# Nanobody substitutions against a Ligilactobacillus OsmC family protein

Target, an OsmC family protein from Ligilactobacillus: MEDSFTKKLSEFDGFTNKKQVSVLYLVIIYSGGKIMSKYVVSSSLRNIGYQVGTQAGVHRFLIDEPVNLRGTDAGPNPVQYLLGAVNGCLAITAESVAKRQKLTLDKFDVRSVGNIARFEDGSSAVDHIKVTITFKADIEGQAKEDFLAETLKKCTVHKTLAPGVKFEFDFIQED

Starting nanobody, numbered sequentially: EVQLVESGGGVVQPGGSLRLSCVASRITYGPLLMAWYRQTPGNQRDWLATISNGGSASYADSVKGRFTVSRDNAKNTVYLQMNSLRPEDTALYYCRDRVGDYWGQGTLVTVSS

Modelled complex:
Amino acid sequence: MEDSFTKKLSEFDGFTNKKQVSVLYLVIIYSGGKIMSKYVVSSSLRNIGYQVGTQAGVHRFLIDEPVNLRGTDAGPNPVQYLLGAVNGCLAITAESVAKRQKLTLDKFDVRSVGNIARFEDGSSAVDHIKVTITFKADIEGQAKEDFLAETLKKCTVHKTLAPGVKFEFDFIQED
Amino acid sequence: EVQLVESGGGVVQPGGSLRLSCVASRITYGPLLMAWYRQTPGNQRDWLATISNGGSASYADSVKGRFTVSRDNAKNTVYLQMNSLRPEDTALYYCRDRVGDYWGQGTLVTVSS
Repeated sequence: MEDSFTKKLSEFDGFTNKKQVSVLYLVIIYSGGKIMSKYVVSSSLRNIGYQVGTQAGVHRFLIDEPVNLRGTDAGPNPVQYLLGAVNGCLAITAESVAKRQKLTLDKFDVRSVGNIARFEDGSSAVDHIKVTITFKADIEGQAKEDFLAETLKKCTVHKTLAPGVKFEFDFIQED
Repeated sequence: EVQLVESGGGVVQPGGSLRLSCVASRITYGPLLMAWYRQTPGNQRDWLATISNGGSASYADSVKGRFTVSRDNAKNTVYLQMNSLRPEDTALYYCRDRVGDYWGQGTLVTVSS
């Protein structure tokens, strides 16, 4: 199986006048189970409130703040994007694990609530993320537990944040 | 490295109850998924119950209604309450961190007259 990163190397090269060709890049795992991949994201402040234009390959999106914090409310704020990345990684990982286990995943919804801690120096951080996963699949017993454990184990974003952020997980299986 | 220590095993009469404990240490934020297993001599370990750190629990059919898993996250401790014990429940009981793949050393439960 290749790594799904399909961008051509020229798309990582400065971006001043894009002559783009997107090419699937196949990454082969040799031993030890670890591959090295790079992701590039560029952001620019737009001089419109706190709007930040962001580009990841060919994808563009806005990061902003709400109007009461002098933003324009034209996009989610940075903390909301962090939580979105947590949710997206869990959902994508669950689908990948389900396919490997030949399980049909009929629903996999992720809701995250992040708690902001404020410190005496005026700084802040997300220190606690409570994740509720509501899913539907015809799976019970040990197979269900294996699916859930593997999903939590293989989620890159969760694994990246876990050293500094307390996670709580709750699972709701629907009929 | 996470360390798991079970306790609370012992000898009990049929119909009796025991509560097992599993304390996790050397971990910043307690294990995400904890499971209980049991093993009799010559057999594979059998899954009994799993609990997430948010409180979601599931059970093997063989113990539903008799066993209850719970946890105290402040103490990094997971419990297995075993009621209506039968001689067939005699086994070595293990806890396991399902995500980190760590096992405890086990605690013996003997159910006999």

All structures and binding outcomes here came from computation, and none were measured.

## CDR1 and CDR2

The first design put asparagine in place of Tyr29 and leucine in place of Pro31, and the computed result was tighter binding. Tyr29 had rested against the target's Gly164, Val165 and Lys166, whereas neither new CDR1 residue made steady contact. The contacts did not explain the gain, and neither substitution was tried alone. This became the template.

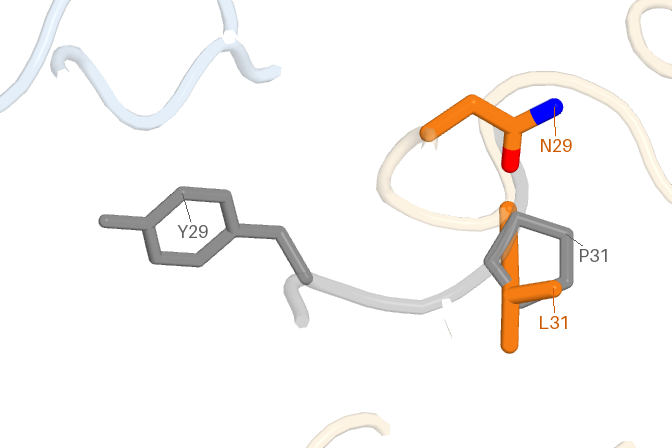
Asn29 and Leu31, with old side chains gray and new ones orange; target residues, blue in the close-ups, are too distant to appear here. Throughout, dashed lines are the polar contacts of just the one model drawn; some don't hold up in repeat predictions, and the text doesn't count them.

Versus the template, a design with asparagine in place of Leu32 and tyrosine in place of Ser52 was probably a far weaker binder. Leu32 had nestled against the target's Leu152 and Phe169, while polar Asn32 only grazed Phe167 and Phe169. Tyr52 reached the target's Leu148 but gave up serine's hydrogen bond to the Phe169 backbone. Either loss could have mattered.

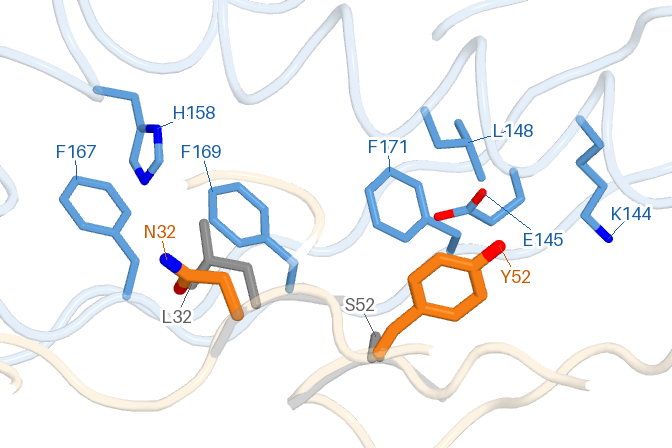
Asn32 and Tyr52 near the target's Leu148, Phe167, Phe169 and Phe171.

I'd call tyrosine in place of Ser52, paired with glycine in place of Ser56, about neutral for predicted binding. Tyr52 hydrogen-bonded to the target's Glu145 and touched Leu148 and Phe171, perhaps offsetting the lost serine hydrogen bonds to the target's strand. That cast suspicion on Asn32 in the previous design, without proving it. The template stayed.

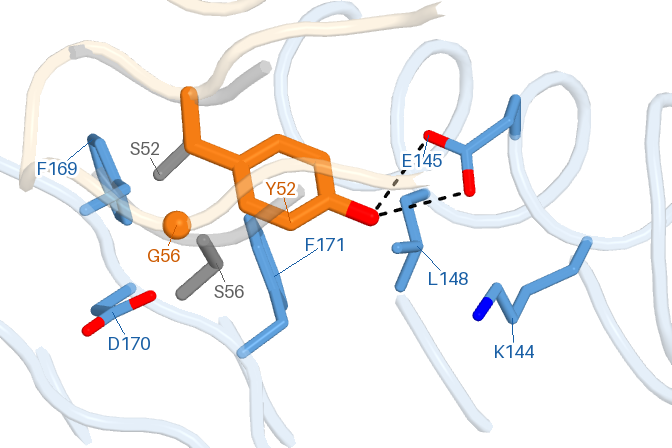
Tyr52 and Gly56 with the target's Glu145, Leu148, Asp170 and Phe171.

## The helix face and the strand edge

The binder with tryptophan in place of Val99 was predicted to underperform the template badly. This CDR3 position kept its contacts with the target's helix at Leu152 and Lys153 and added His158. The contacts showed no obvious defect, though the large ring may have fitted awkwardly.

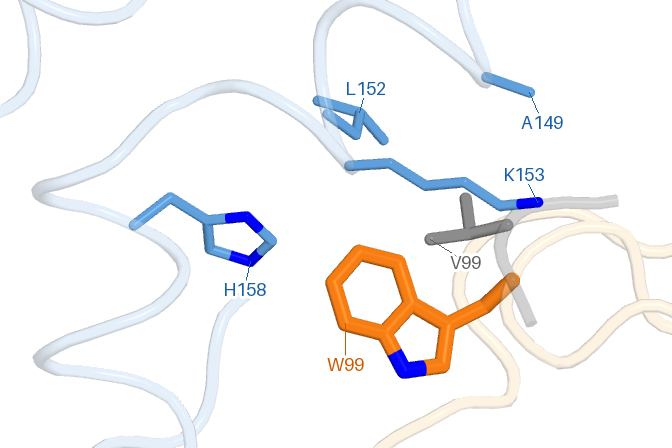
Trp99 beside the target's Leu152, Lys153 and His158.

For leucine in place of Ser56, the computation gave much weaker binding. Serine had hydrogen-bonded to the target's Asp170 side chain and Phe171 backbone. Leucine kept the backbone bond to Asp170 but lost the others. Since glycine had been tolerated alongside Tyr52, I suspected greasy bulk beside a carboxylate as well as the missing hydroxyl.

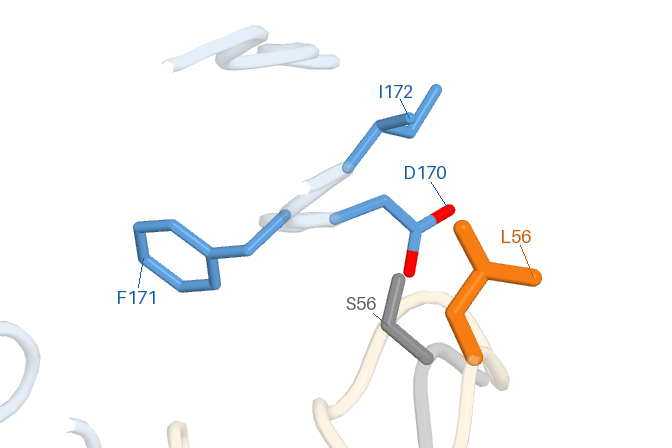
Leu56 beside the target's Asp170 and Phe171.

With tyrosine in place of Leu33 and leucine in place of Ser56, the next design probably bound far more weakly than the template. Leu33 had sat among the target's Leu148, Ala149, Leu152 and Phe171, but this variant could not be placed reliably. Tyrosine may have crowded that hydrophobic patch, although Leu56 was already costly alone.

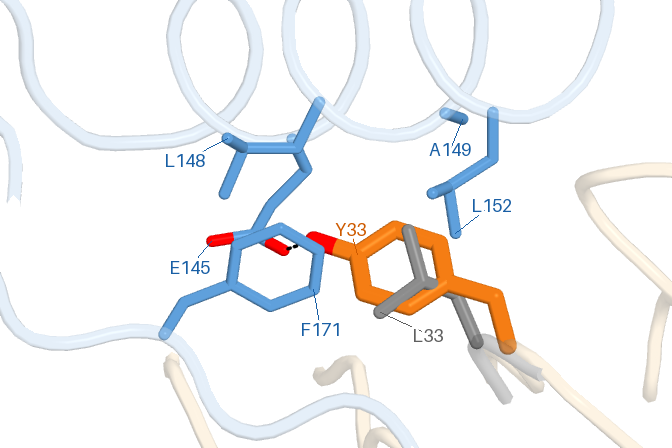
Tyr33 and the target's Leu148, Ala149, Leu152 and Phe171.

I'd rate proline in place of Leu32 as roughly neutral in the predictions. It covered the target's Leu152 and Phe169 as leucine had, although the binder's Leu33 lost touch with Phe171. A compact nonpolar residue apparently sufficed, but the template kept leucine.

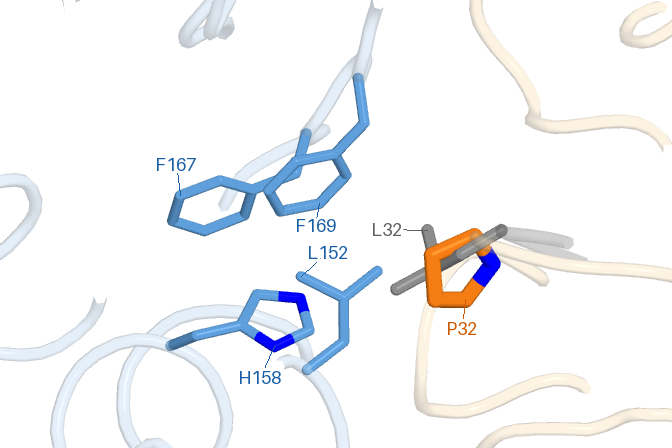
Pro32 against the target's Leu152 and Phe169.

The design with methionine in place of Leu32 and asparagine in place of Ser56 fell far short of the template in modelled binding. Met32 kept the target's Phe169 but traded Leu152 for His158, and Asn56 held Phe171 while losing its hydrogen bonds to Asp170. The blame could not be divided between them.

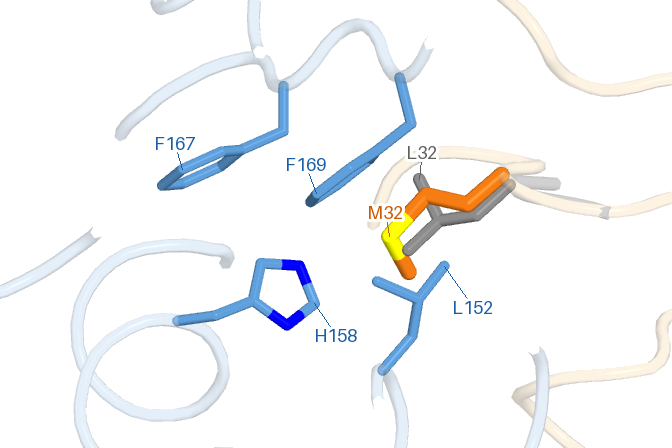
Met32 near the target's Leu152, His158 and Phe169.

## CDR3 and the helix's acidic residues

Serine in place of Arg98 gave tighter computed binding. Arginine had formed a salt bridge with the target's Asp146 and touched Ala149; serine instead hydrogen-bonded to Glu145. The binder's framework Tyr37 also gained contact with Gln142 and Glu145, while its Trp47 and Thr50 lost interactions with Glu145. Removing the long side chain may have let the helix settle better, outweighing the salt bridge. This became the template.

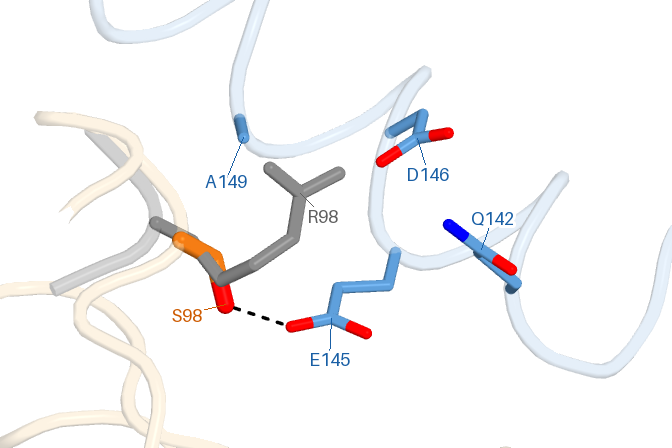
Ser98 with the target's Gln142, Glu145, Asp146 and Ala149.

Against that template, proline in place of Ser98 probably made an equally good binder. Proline still touched the target's Glu145 but could not hydrogen-bond to it, and the binder's Thr50 regained its own bond there. Small size seemed to matter more than the hydroxyl. Serine was retained.

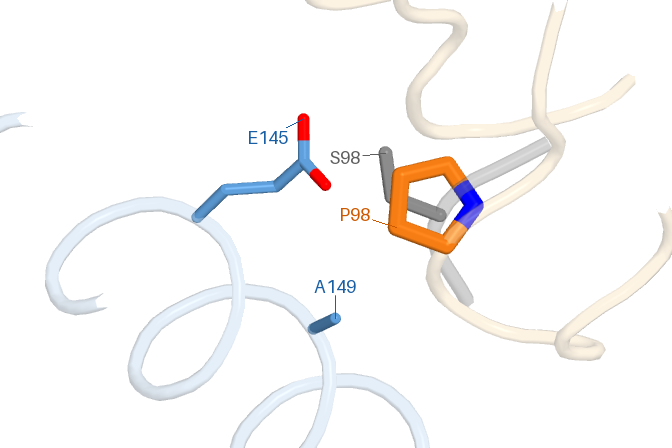
Pro98 near the target's Glu145 and Ala149.

## The CDR2 turn

I'd call tyrosine in place of Gly54 a loser for predicted binding. Glycine had paired backbone to backbone with the target's Phe169. Tyrosine hydrogen-bonded to Lys130 and spread over the strand, but that pairing vanished, along with bonds from the binder's Ser52, Gly55 and Ser56 to Asp170. The turn probably relied on glycine's backbone freedom to fit the strand.

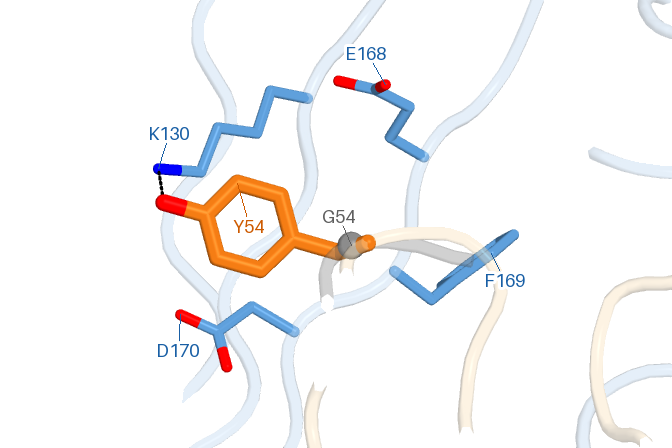
Tyr54 with the target's Lys130, Glu168, Phe169 and Asp170.

A binder with tyrosine in place of Leu32 and aspartate in place of Gly54 was expected to trail the template by a wide margin. Tyr32 kept leucine's contacts, reached the target's Phe167 and hydrogen-bonded to His158. Asp54, however, lost the backbone pairing and put a negative charge beside the target's Asp170, while the binder's Ser52 lost its strand hydrogen bonds. Asp54 was the likelier culprit, though it was not isolated.

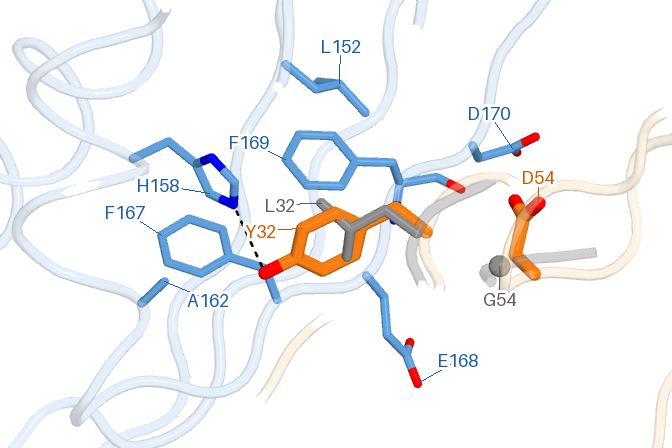
Tyr32 and Asp54 near the target's Leu152, His158, Phe169 and Asp170.

## Around the target's Glu145

The computation showed tighter binding for glycine in place of Ala35. Both residues only brushed the target's Glu145, but the binder's Leu33 now touched it and Thr50 hydrogen-bonded to it, while Ser56 lost its packing against Phe171. Removing the methyl group may have made room for the glutamate. This became the template.

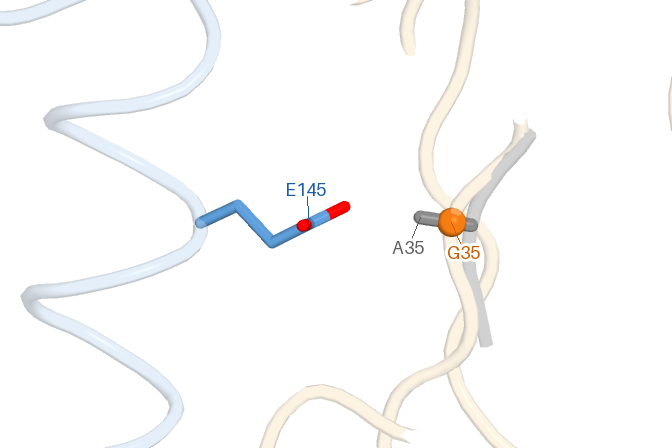
Gly35 near the target's Glu145.

Compared with it, the design with isoleucine in place of Met34 was probably just as good a binder. Both residues had only marginal contact with the target's Glu145, consistent with a side chain that normally faces the nanobody's core. Methionine stayed.

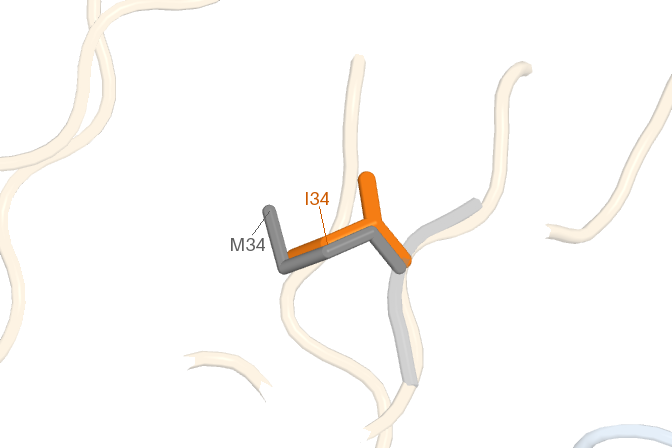
Ile34, with no target residue near enough to be drawn.

I'd count tyrosine in place of Ser98 as a heavy loser for modelled binding. The ring lay against the target's Glu145 and Ala149, but serine's hydrogen bond disappeared, and the binder's Leu33 and Tyr37 lost hold of Glu145. Because proline had managed without that bond, bulk seemed the better explanation.

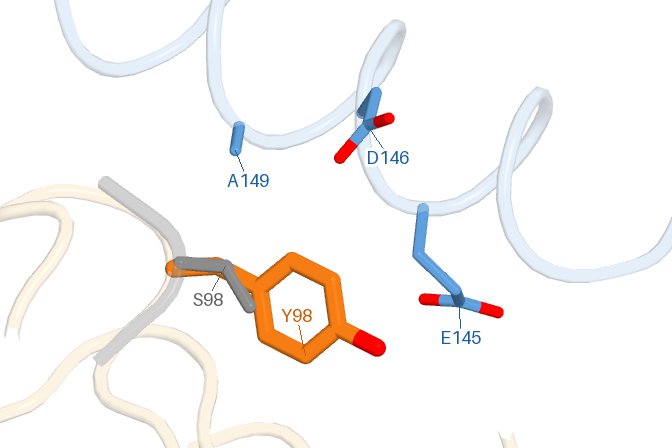
Tyr98 beside the target's Glu145, Asp146 and Ala149.

The binder with glutamate in place of Met34 and alanine in place of Val99 was predicted to do much worse than the template. No dependable arrangement of the complex emerged. Glutamate may have buried a charge in the nanobody's core, and alanine offered less surface for the target's Ala149, Leu152 and Lys153, but these effects were not separated.

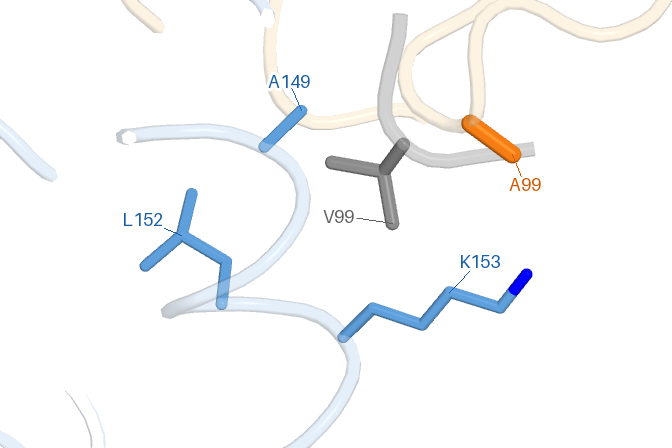
Ala99, overlaid on the template's pose, near the target's Ala149, Leu152 and Lys153.

Asparagine in place of both Thr50 and Ser98 produced much weaker computed binding. Both hydroxyls had hydrogen-bonded to the target's Glu145; neither amide did, and the binder's Tyr37 lost its bond too. Polarity alone apparently could not replace a fitted set of donors, though neither substitution was tried separately.

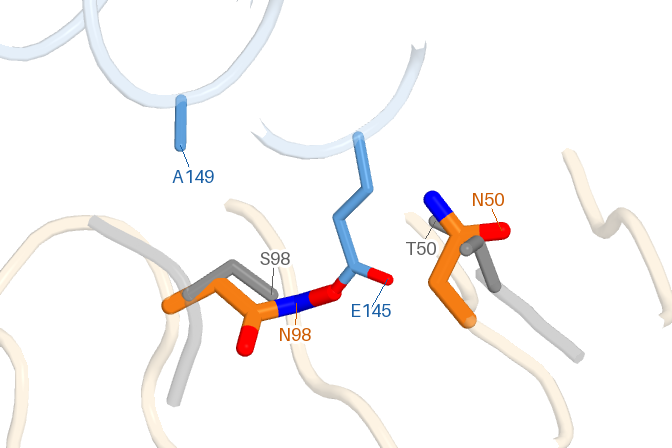
Asn50 and Asn98 near the target's Glu145 and Ala149.

## The whole interface

The best design carried Asn29, Leu31, Gly35 and Ser98. It had a confidently modelled interface and was predicted to bind far better than the starting nanobody.

Final sequence: EVQLVESGGGVVQPGGSLRLSCVASRITNGLLLMGWYRQTPGNQRDWLATISNGGSASYADSVKGRFTVSRDNAKNTVYLQMNSLRPEDTALYYCRDSVGDYWGQGTLVTVSS

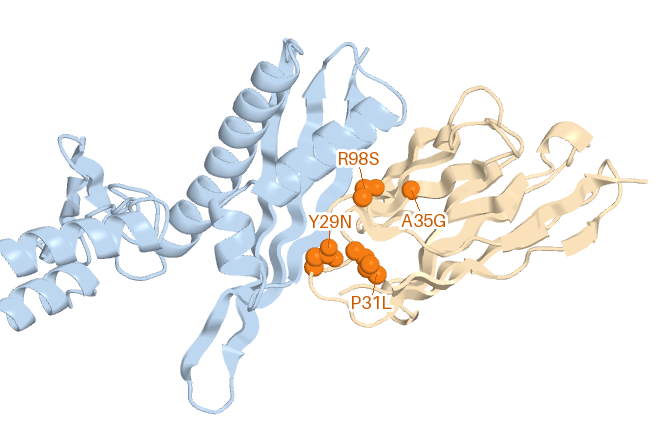
The final complex, with the target pale blue, the binder pale orange and the substituted side chains as orange spheres.

The predictions favored a binder that gripped both the target's helix and its strand edge. The helix's Glu145 was best served by hydroxyl donors from the binder's Tyr37, Thr50 and Ser98, with compact residues at 35 and 98 and Arg96 forming salt bridges to Glu145 and Asp146. The hydrophobic surface around the target's Leu148, Ala149, Leu152 and Phe169 suited modest nonpolar side chains: leucine or proline at binder position 32, leucine at 33 and valine at 99.

Along the target's strand, from Phe167 to Phe171, the predictions favored hydrogen bonds from the binder's Ser52, Asn53 and Ser56 and the backbones of Gly54 and Gly55, although Tyr52 with Gly56 did about as well. They argued against bulk at binder positions 54, 56, 98 and 99, probably against negative charge near the target's Asp170, and against trading fitted hydrogen bonds for extra surface contact.